Interviewer: The target is an N-acetyltransferase domain-containing protein from Vibrio hepatarius: MKVALMNIKDSEMEVVFSVTKVALFPYVDAVFGWDDNFQRARLANDYDLNWYFWIYQGRERVGLVCYKHVTTRLHLHLLIIFPEFQGRGIGAQVMDLLKQEAIDASRQMMTLSSFIANSEAIRFYTDLGYVIEESDKDFYHLTLAIEDA

The starting design is a 76-residue minibinder: MSKKEEIKKKLRRLIGILNRFLKQDEDDRDEKEKFSVMRFFNSIVEEVRESEDPDEELKELLRQARYLMMRVMMPR

Structure prediction before any mutation:
């Protein structure tokens, strides 16, 4: 079944905060320390509302994605598949959809950063062909070049 | 200058760097520089961990730097 992306509504930002906390708390807390009010403000103010999409499979909301276009690239801020829907290849379908969108917009690459401690996420992206271009002790910067042929 | 005052000076410099990063257009940001700044932040955190009894000013500077660093690394 194909995935579909639907923009979130401003009224849903508390749900965005809740699902993000479930997914990212252990990594953010370990590196920076977690503060609910700071994270609510960051998610609402540092990312444009138009960059957030619910991920649907049929009528089921199965996750959240946050991404943007910049001049040369499509940048992924968040990809969260809710636990009960993991293991169905949904994340890979979303990333394929975003890659096609980047191709259609003539972007040169896909970019993201991920916590090194999130070994499953790192494996997921490297299995999709992403490469590590920069690192420190807590983060990898991953890129996928878009080849036109 | 005491060790504590040296750390405060580094934190103020780092905060200045981070604020400039957050004002930059996303297309102008240098990923190598961003990760170099993150490594500088990490070295300061280690100096604080190795020091004794940080005062309230040092704690506040570190809190500010930590939140700005998070905003830079988990980017807009």
């Amino acid at each position: 079944m194909k995935v579909a992306l639907m923009n979130i509504k401003d009224s849903e930002m508390e749900v965005v905060f809740s699902v993000t906390k479930v997914a990212l708390f252990p990594y953010v807390d370990a590196v920076f320390g977690w503060d609910d009010n700071f994270q609510r403000a960051r998610l609402a103010n540092d990312y444009d509302l138009n960059w957030y999409f619910w991920i649907y499979q049929g009528r089921e909301r199965v996750g959240l994605v946050c991404y943007k276009h910049v001049t040369t690239r499509l940048h992924l801020h968040l990809l969260i598949i809710f636990p009960e829907f993991q293991g169905r290849g949904i994340g890979a379908q979303v990333m394929d959809l975003l890659k096609q969108e980047a191709i259609d917009a003539s972007r040169q690459m896909m970019t993201l950063s991920s916590f090194i401690a999130n070994s499953e996420a790192i494996r997921f992206y490297t299995d999709l062909g992403y490469v590590i271009e920069e690192s420190d002790k807590d983060f990898y910067h991953l890129t996928l070049a878009i080849e036109d042929a | 200058m005491s060790k504590k005052e040296e750390i405060k000076k580094k934190l103020r410099r780092l905060i200045g760097i981070l604020n400039r990063f957050l004002k930059q257009d996303e297309d102008d940001r240098d990923e190598k520089e961003k990760f170099s700044v993150m490594r500088f932040f990490n070295s300061i955190v280690e100096e604080v961990r190795e020091s004794e009894d940080p005062d309230e000013e040092l704690k506040e500077l570190l809190r500010q730097a930590r939140y700005l660093m998070m905003r830079v690394m988990m980017p807009r």

How does it sit?

Designer: Binder helix 2 lays F35 across the target's E134 to D136 and F139 to H141. Helix 3 rests against target F32 and F38, with binder M74 reaching target V28 and F115. Binder E26 forms salt bridges with target K68 and R73, and binder R71 with target D46. All structures and binding changes here are computed predictions, not measurements.

Interviewer: What does F35M+M73P do to the binder?

Designer: Predicted affinity decreases sharply, and no reliable pose emerges. F35 had covered the target's E134 to H141 region, and M73 had touched target F32 and F139. Losing the ring could cost packing, and proline could disrupt helix 3. The starting design remains the running best.

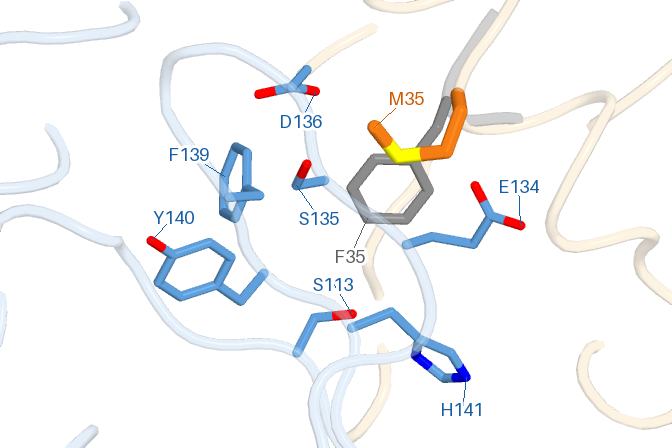
F35M overlaid on the earlier pose near target E134, F139 and H141, with the old side chain gray, the new one orange and target residues blue. In every panel, a dashed line is a polar contact in that particular model; the text counts only contacts that most of the models share.

Interviewer: And D27E+Y67H+M70Q?

Designer: This variant comes out ahead in the prediction and becomes the running best. Loop residue E27 keeps only a hydrogen bond to target T71. On helix 3, H67 and Q70 preserve the packing while adding hydrogen bonds to target D35 and Q39, respectively. Polar groups may suit the edge of this aromatic patch, though no edit can be credited alone.

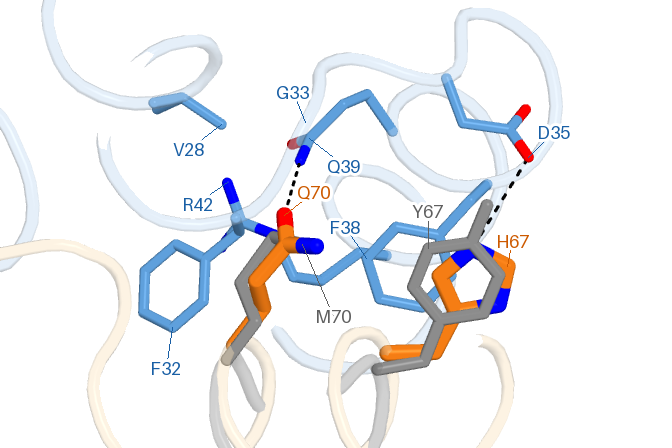
M70Q and Y67H beside target F32, D35, F38 and Q39.

Interviewer: How about R66S+R76L?

Designer: Predicted affinity increases, and both edits join the running best. R66 had hydrogen-bonded to the backbone of target F32, which S66 only grazes. At the binder's tip, R76 had contacted target S113 and S114, whereas L76 settles against target L24. That nonpolar pairing may help, but the edits aren't separated.

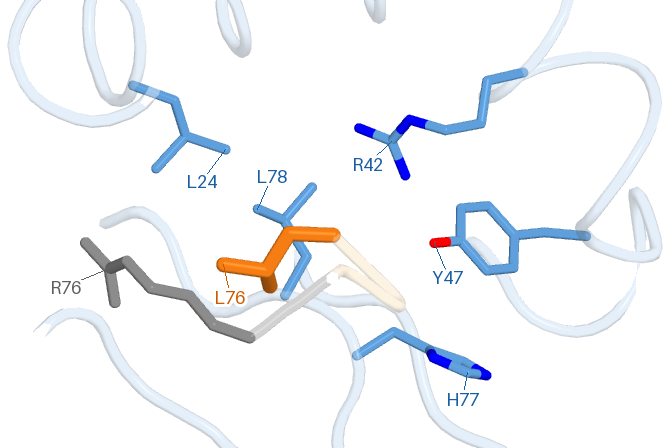
R76L near target L24, Y47 and H77, with the old binder overlaid on the new pose.

Interviewer: What happens with R71L?

Designer: It falls behind the running best in the prediction. Leucine still lies against target F38, R42 and D46, but cannot form arginine's salt bridge to D46. The charge probably matters here, so R71 stays.

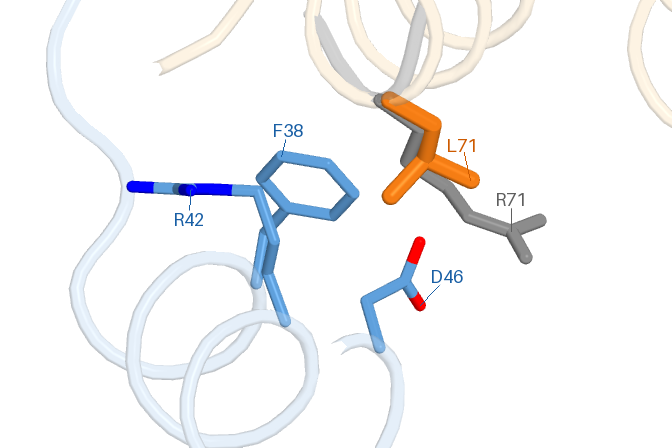
R71L beside target F38, R42 and D46.

Interviewer: And R39K+Q70F?

Designer: Predicted affinity decreases steeply. K39 touches target D136 but lacks R39's hydrogen bond to the target's S135 backbone. F70 adds packing on target V28 and R42, yet loses the bond to target Q39, while binder R71 and M74 shed contacts. The ring may crowd its neighbours.

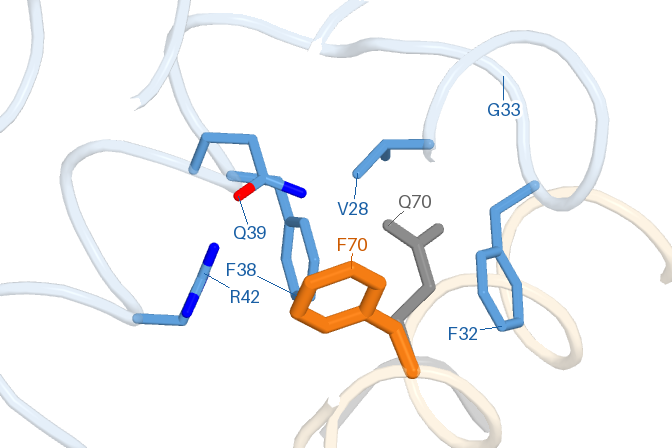
Q70F among target V28, F32, F38, Q39 and R42.

Interviewer: What about E27A+F35W+L76E?

Designer: That comes out far behind in the prediction. A27 cannot keep the hydrogen bond to target T71, and E76 leaves target L24. W35 retains only target E134 and H141 from phenylalanine's broad footprint, so the larger ring may fit poorly, though any of these losses could contribute.

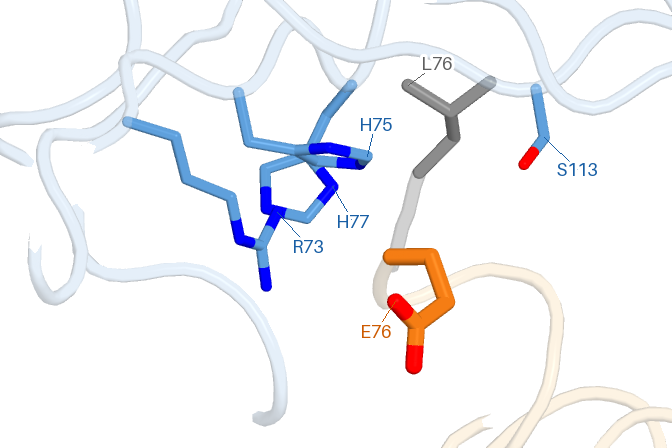
L76E near target H75, H77 and S113, with the old binder overlaid on the new pose.

Interviewer: What does P75G do?

Designer: It increases predicted affinity and enters the running best. Proline had rested on target H75 and H77, with a backbone hydrogen bond to H77. Glycine scarcely touches the target, although binder M38 regains contact with target D138. The contacts don't readily explain the gain; perhaps the end of helix 3 benefits from flexibility.

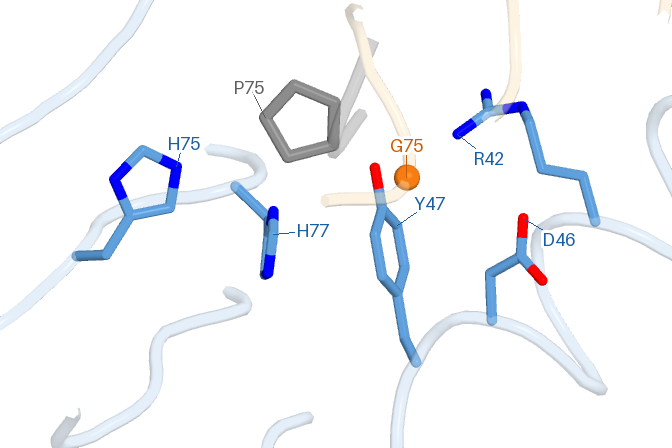
P75G near target D46, Y47, H75 and H77.

Interviewer: And S66W?

Designer: There is a large decrease in predicted affinity. In the running best, S66 now hydrogen-bonds to the target's F32 backbone. Tryptophan trades that bond for packing on target V31 and F32, while binder M38 and F41 lose contacts. The rigid ring may displace helix 2.

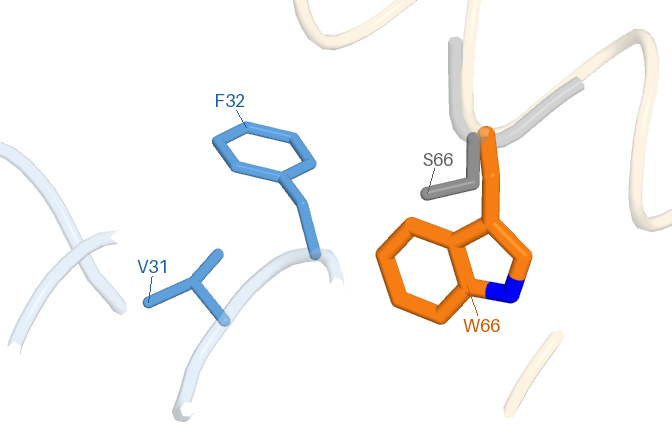
S66W beside target V31 and F32.

Interviewer: How does M38I+S66V+M74E fare?

Designer: It lands far behind in the prediction. I38 keeps target D136 but loses F32, D138 and F139, and V66 replaces a hydrogen bond with packing on target F32. E74 gives up methionine's contacts with target V28, F115 and F139, a hydrophobic pocket where a charge is plausibly costly.

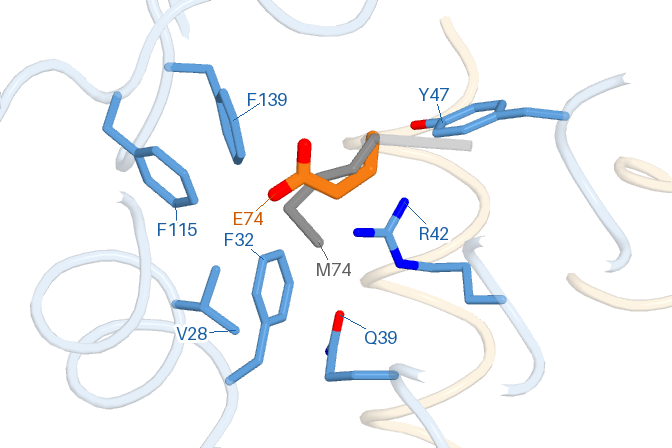
M74E near target V28, R42, F115 and F139.

Interviewer: And R71F+M74R?

Designer: Predicted affinity decreases greatly, with no dependable pose to inspect. Phenylalanine cannot make R71's salt bridge to target D46, and arginine would put a charge in M74's greasy pocket, close to target R42. Either could be responsible.

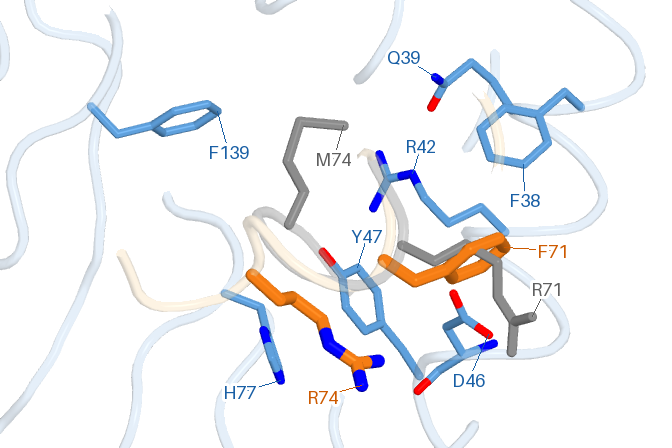
M74R and R71F overlaid on the earlier pose near target F38, R42, D46 and F139.

Interviewer: What about F41V+Q70R?

Designer: The prediction puts it far behind and cannot place it with confidence. Binder F41 and Q70 had both leaned on target F32. Valine may be too short to reach that ring, and arginine may not reproduce glutamine's hydrogen bond to target Q39.

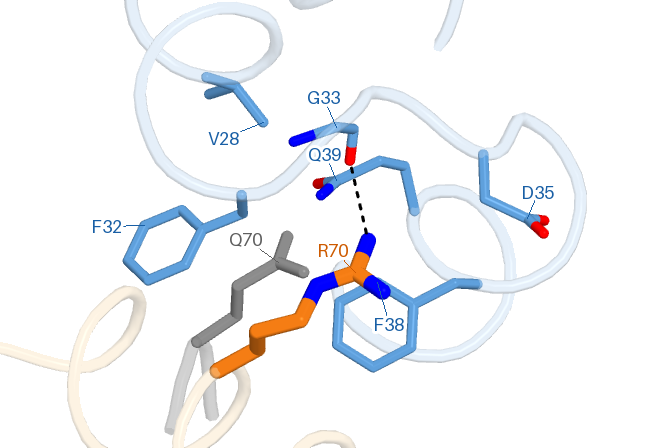
Q70R near target F32, D35, F38 and Q39.

Interviewer: And E31R+F35M+Q70E?

Designer: Predicted affinity decreases. R31 leaves target H141 for a salt bridge with target E133 and hydrogen bonds to the target backbone, but approaches the like-charged target R73. M35 holds only target E134 and H141, while E70 preserves glutamine's contacts. Repulsion and thinner packing may outweigh the new bonds.

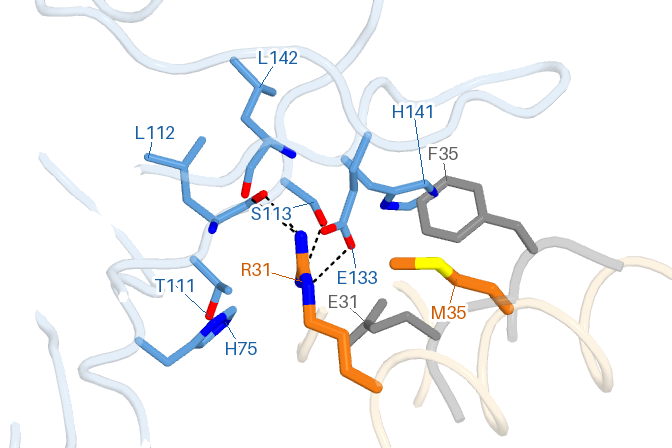
F35M and E31R near target T111, L112, E133 and H141.

Interviewer: What comes of S66G+Q70T?

Designer: A steep decrease in predicted affinity. G66 loses the hydrogen bond to the target's F32 backbone, and T70, though still against target F32 and F38, loses the one to target Q39. Both residues also tend to make helices less stable, which may add to the cost.

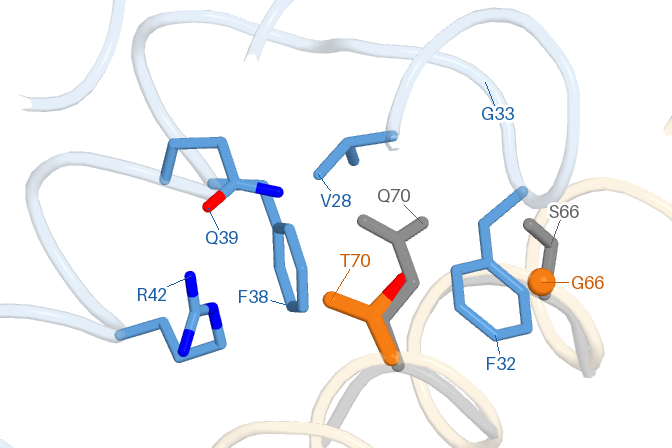
Q70T and S66G near target F32, F38, Q39 and R42.

Interviewer: And E31R+M69F?

Designer: This variant comes out behind in the prediction. R31 again pairs with target E133 while sitting near target R73, and F69 hardly meets target F32, where methionine had packed. The pose shifts, bringing binder D28 to target T71 and T72 but pulling binder F35 off target S135 and D136.

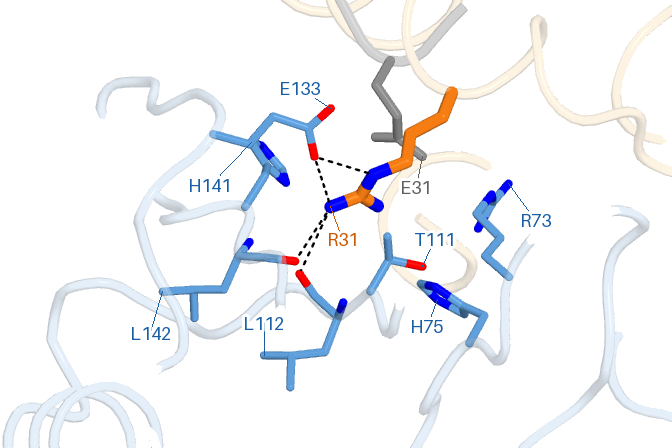
E31R near target R73, T111, E133 and H141.

Interviewer: What does Q70N do?

Designer: It decreases predicted affinity sharply, leaving the pose uncertain. Asparagine has the same amide on a side chain one carbon shorter. Glutamine's length probably lets it lie across target F32 and F38 and still reach target Q39.

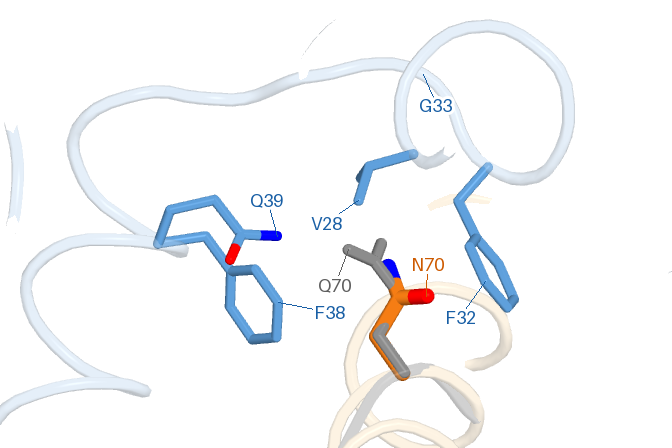
Q70N overlaid on the earlier pose near target F32, F38 and Q39.

Interviewer: And M74F?

Designer: Predicted affinity is essentially unchanged, so M74 stays. Phenylalanine keeps target R42, F115 and F139 and the backbone bond to target Y47. It loses target V28 but adds a backbone bond to target H77. The pocket appears to accept either hydrophobic side chain.

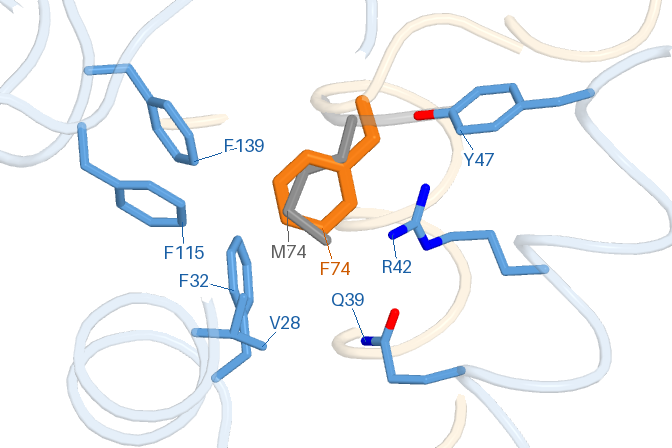
M74F among target V28, R42, Y47, F115 and F139.

Interviewer: How about E26V+R71Q?

Designer: It trails far behind in the prediction, without a trustworthy pose. The edits remove the charges that paired binder E26 with target K68 and R73, and binder R71 with target D46. Those salt bridges may help position the binder, though their shares can't be separated here.

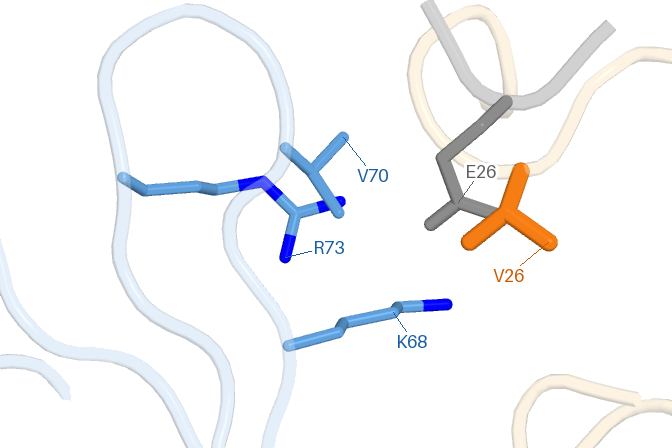
E26V overlaid on the earlier pose beside target K68, V70 and R73.

Interviewer: Which design is best overall?

Designer: The one carrying D27E+R66S+Y67H+M70Q+P75G+R76L. It comes out far ahead of the start in the prediction, with a confidently modelled interface.

Its sequence is: MSKKEEIKKKLRRLIGILNRFLKQDEEDRDEKEKFSVMRFFNSIVEEVRESEDPDEELKELLRQASHLMQRVMMGL

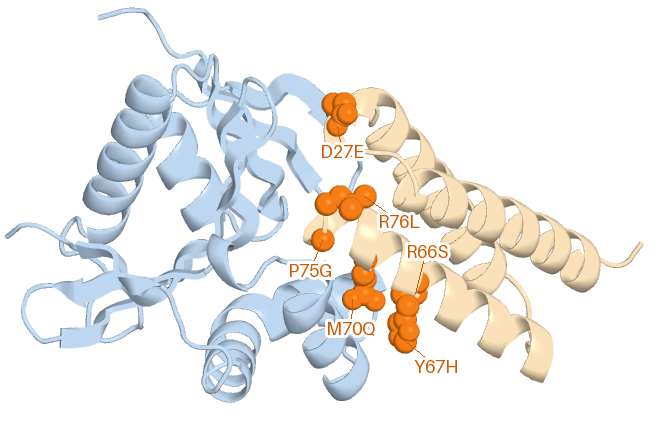
The whole final complex, with the target pale blue, the binder pale orange and side chains that differ from the start as orange spheres.

Interviewer: What does this target want from a binder?

Designer: The predictions favor a hydrophobic core bordered by well-placed polar groups. On the binder, that means F35 across the target's E134 to H141 region, M38, F41 and M69 around target F32, and methionine or phenylalanine at 74 against target F115 and F139. Around these, binder Q70 reaches target Q39, S66 bonds to the target backbone, R71 pairs with target D46, and E26 with target K68 and R73. Glycine is favored over proline at binder position 75.

Single edits argue against tryptophan at binder position 66, a shortened amide at 70 and a hydrophobic substitute at 71. Combined edits suggest, less firmly, avoiding a charge at 74, arginine at 31 and replacements for F35.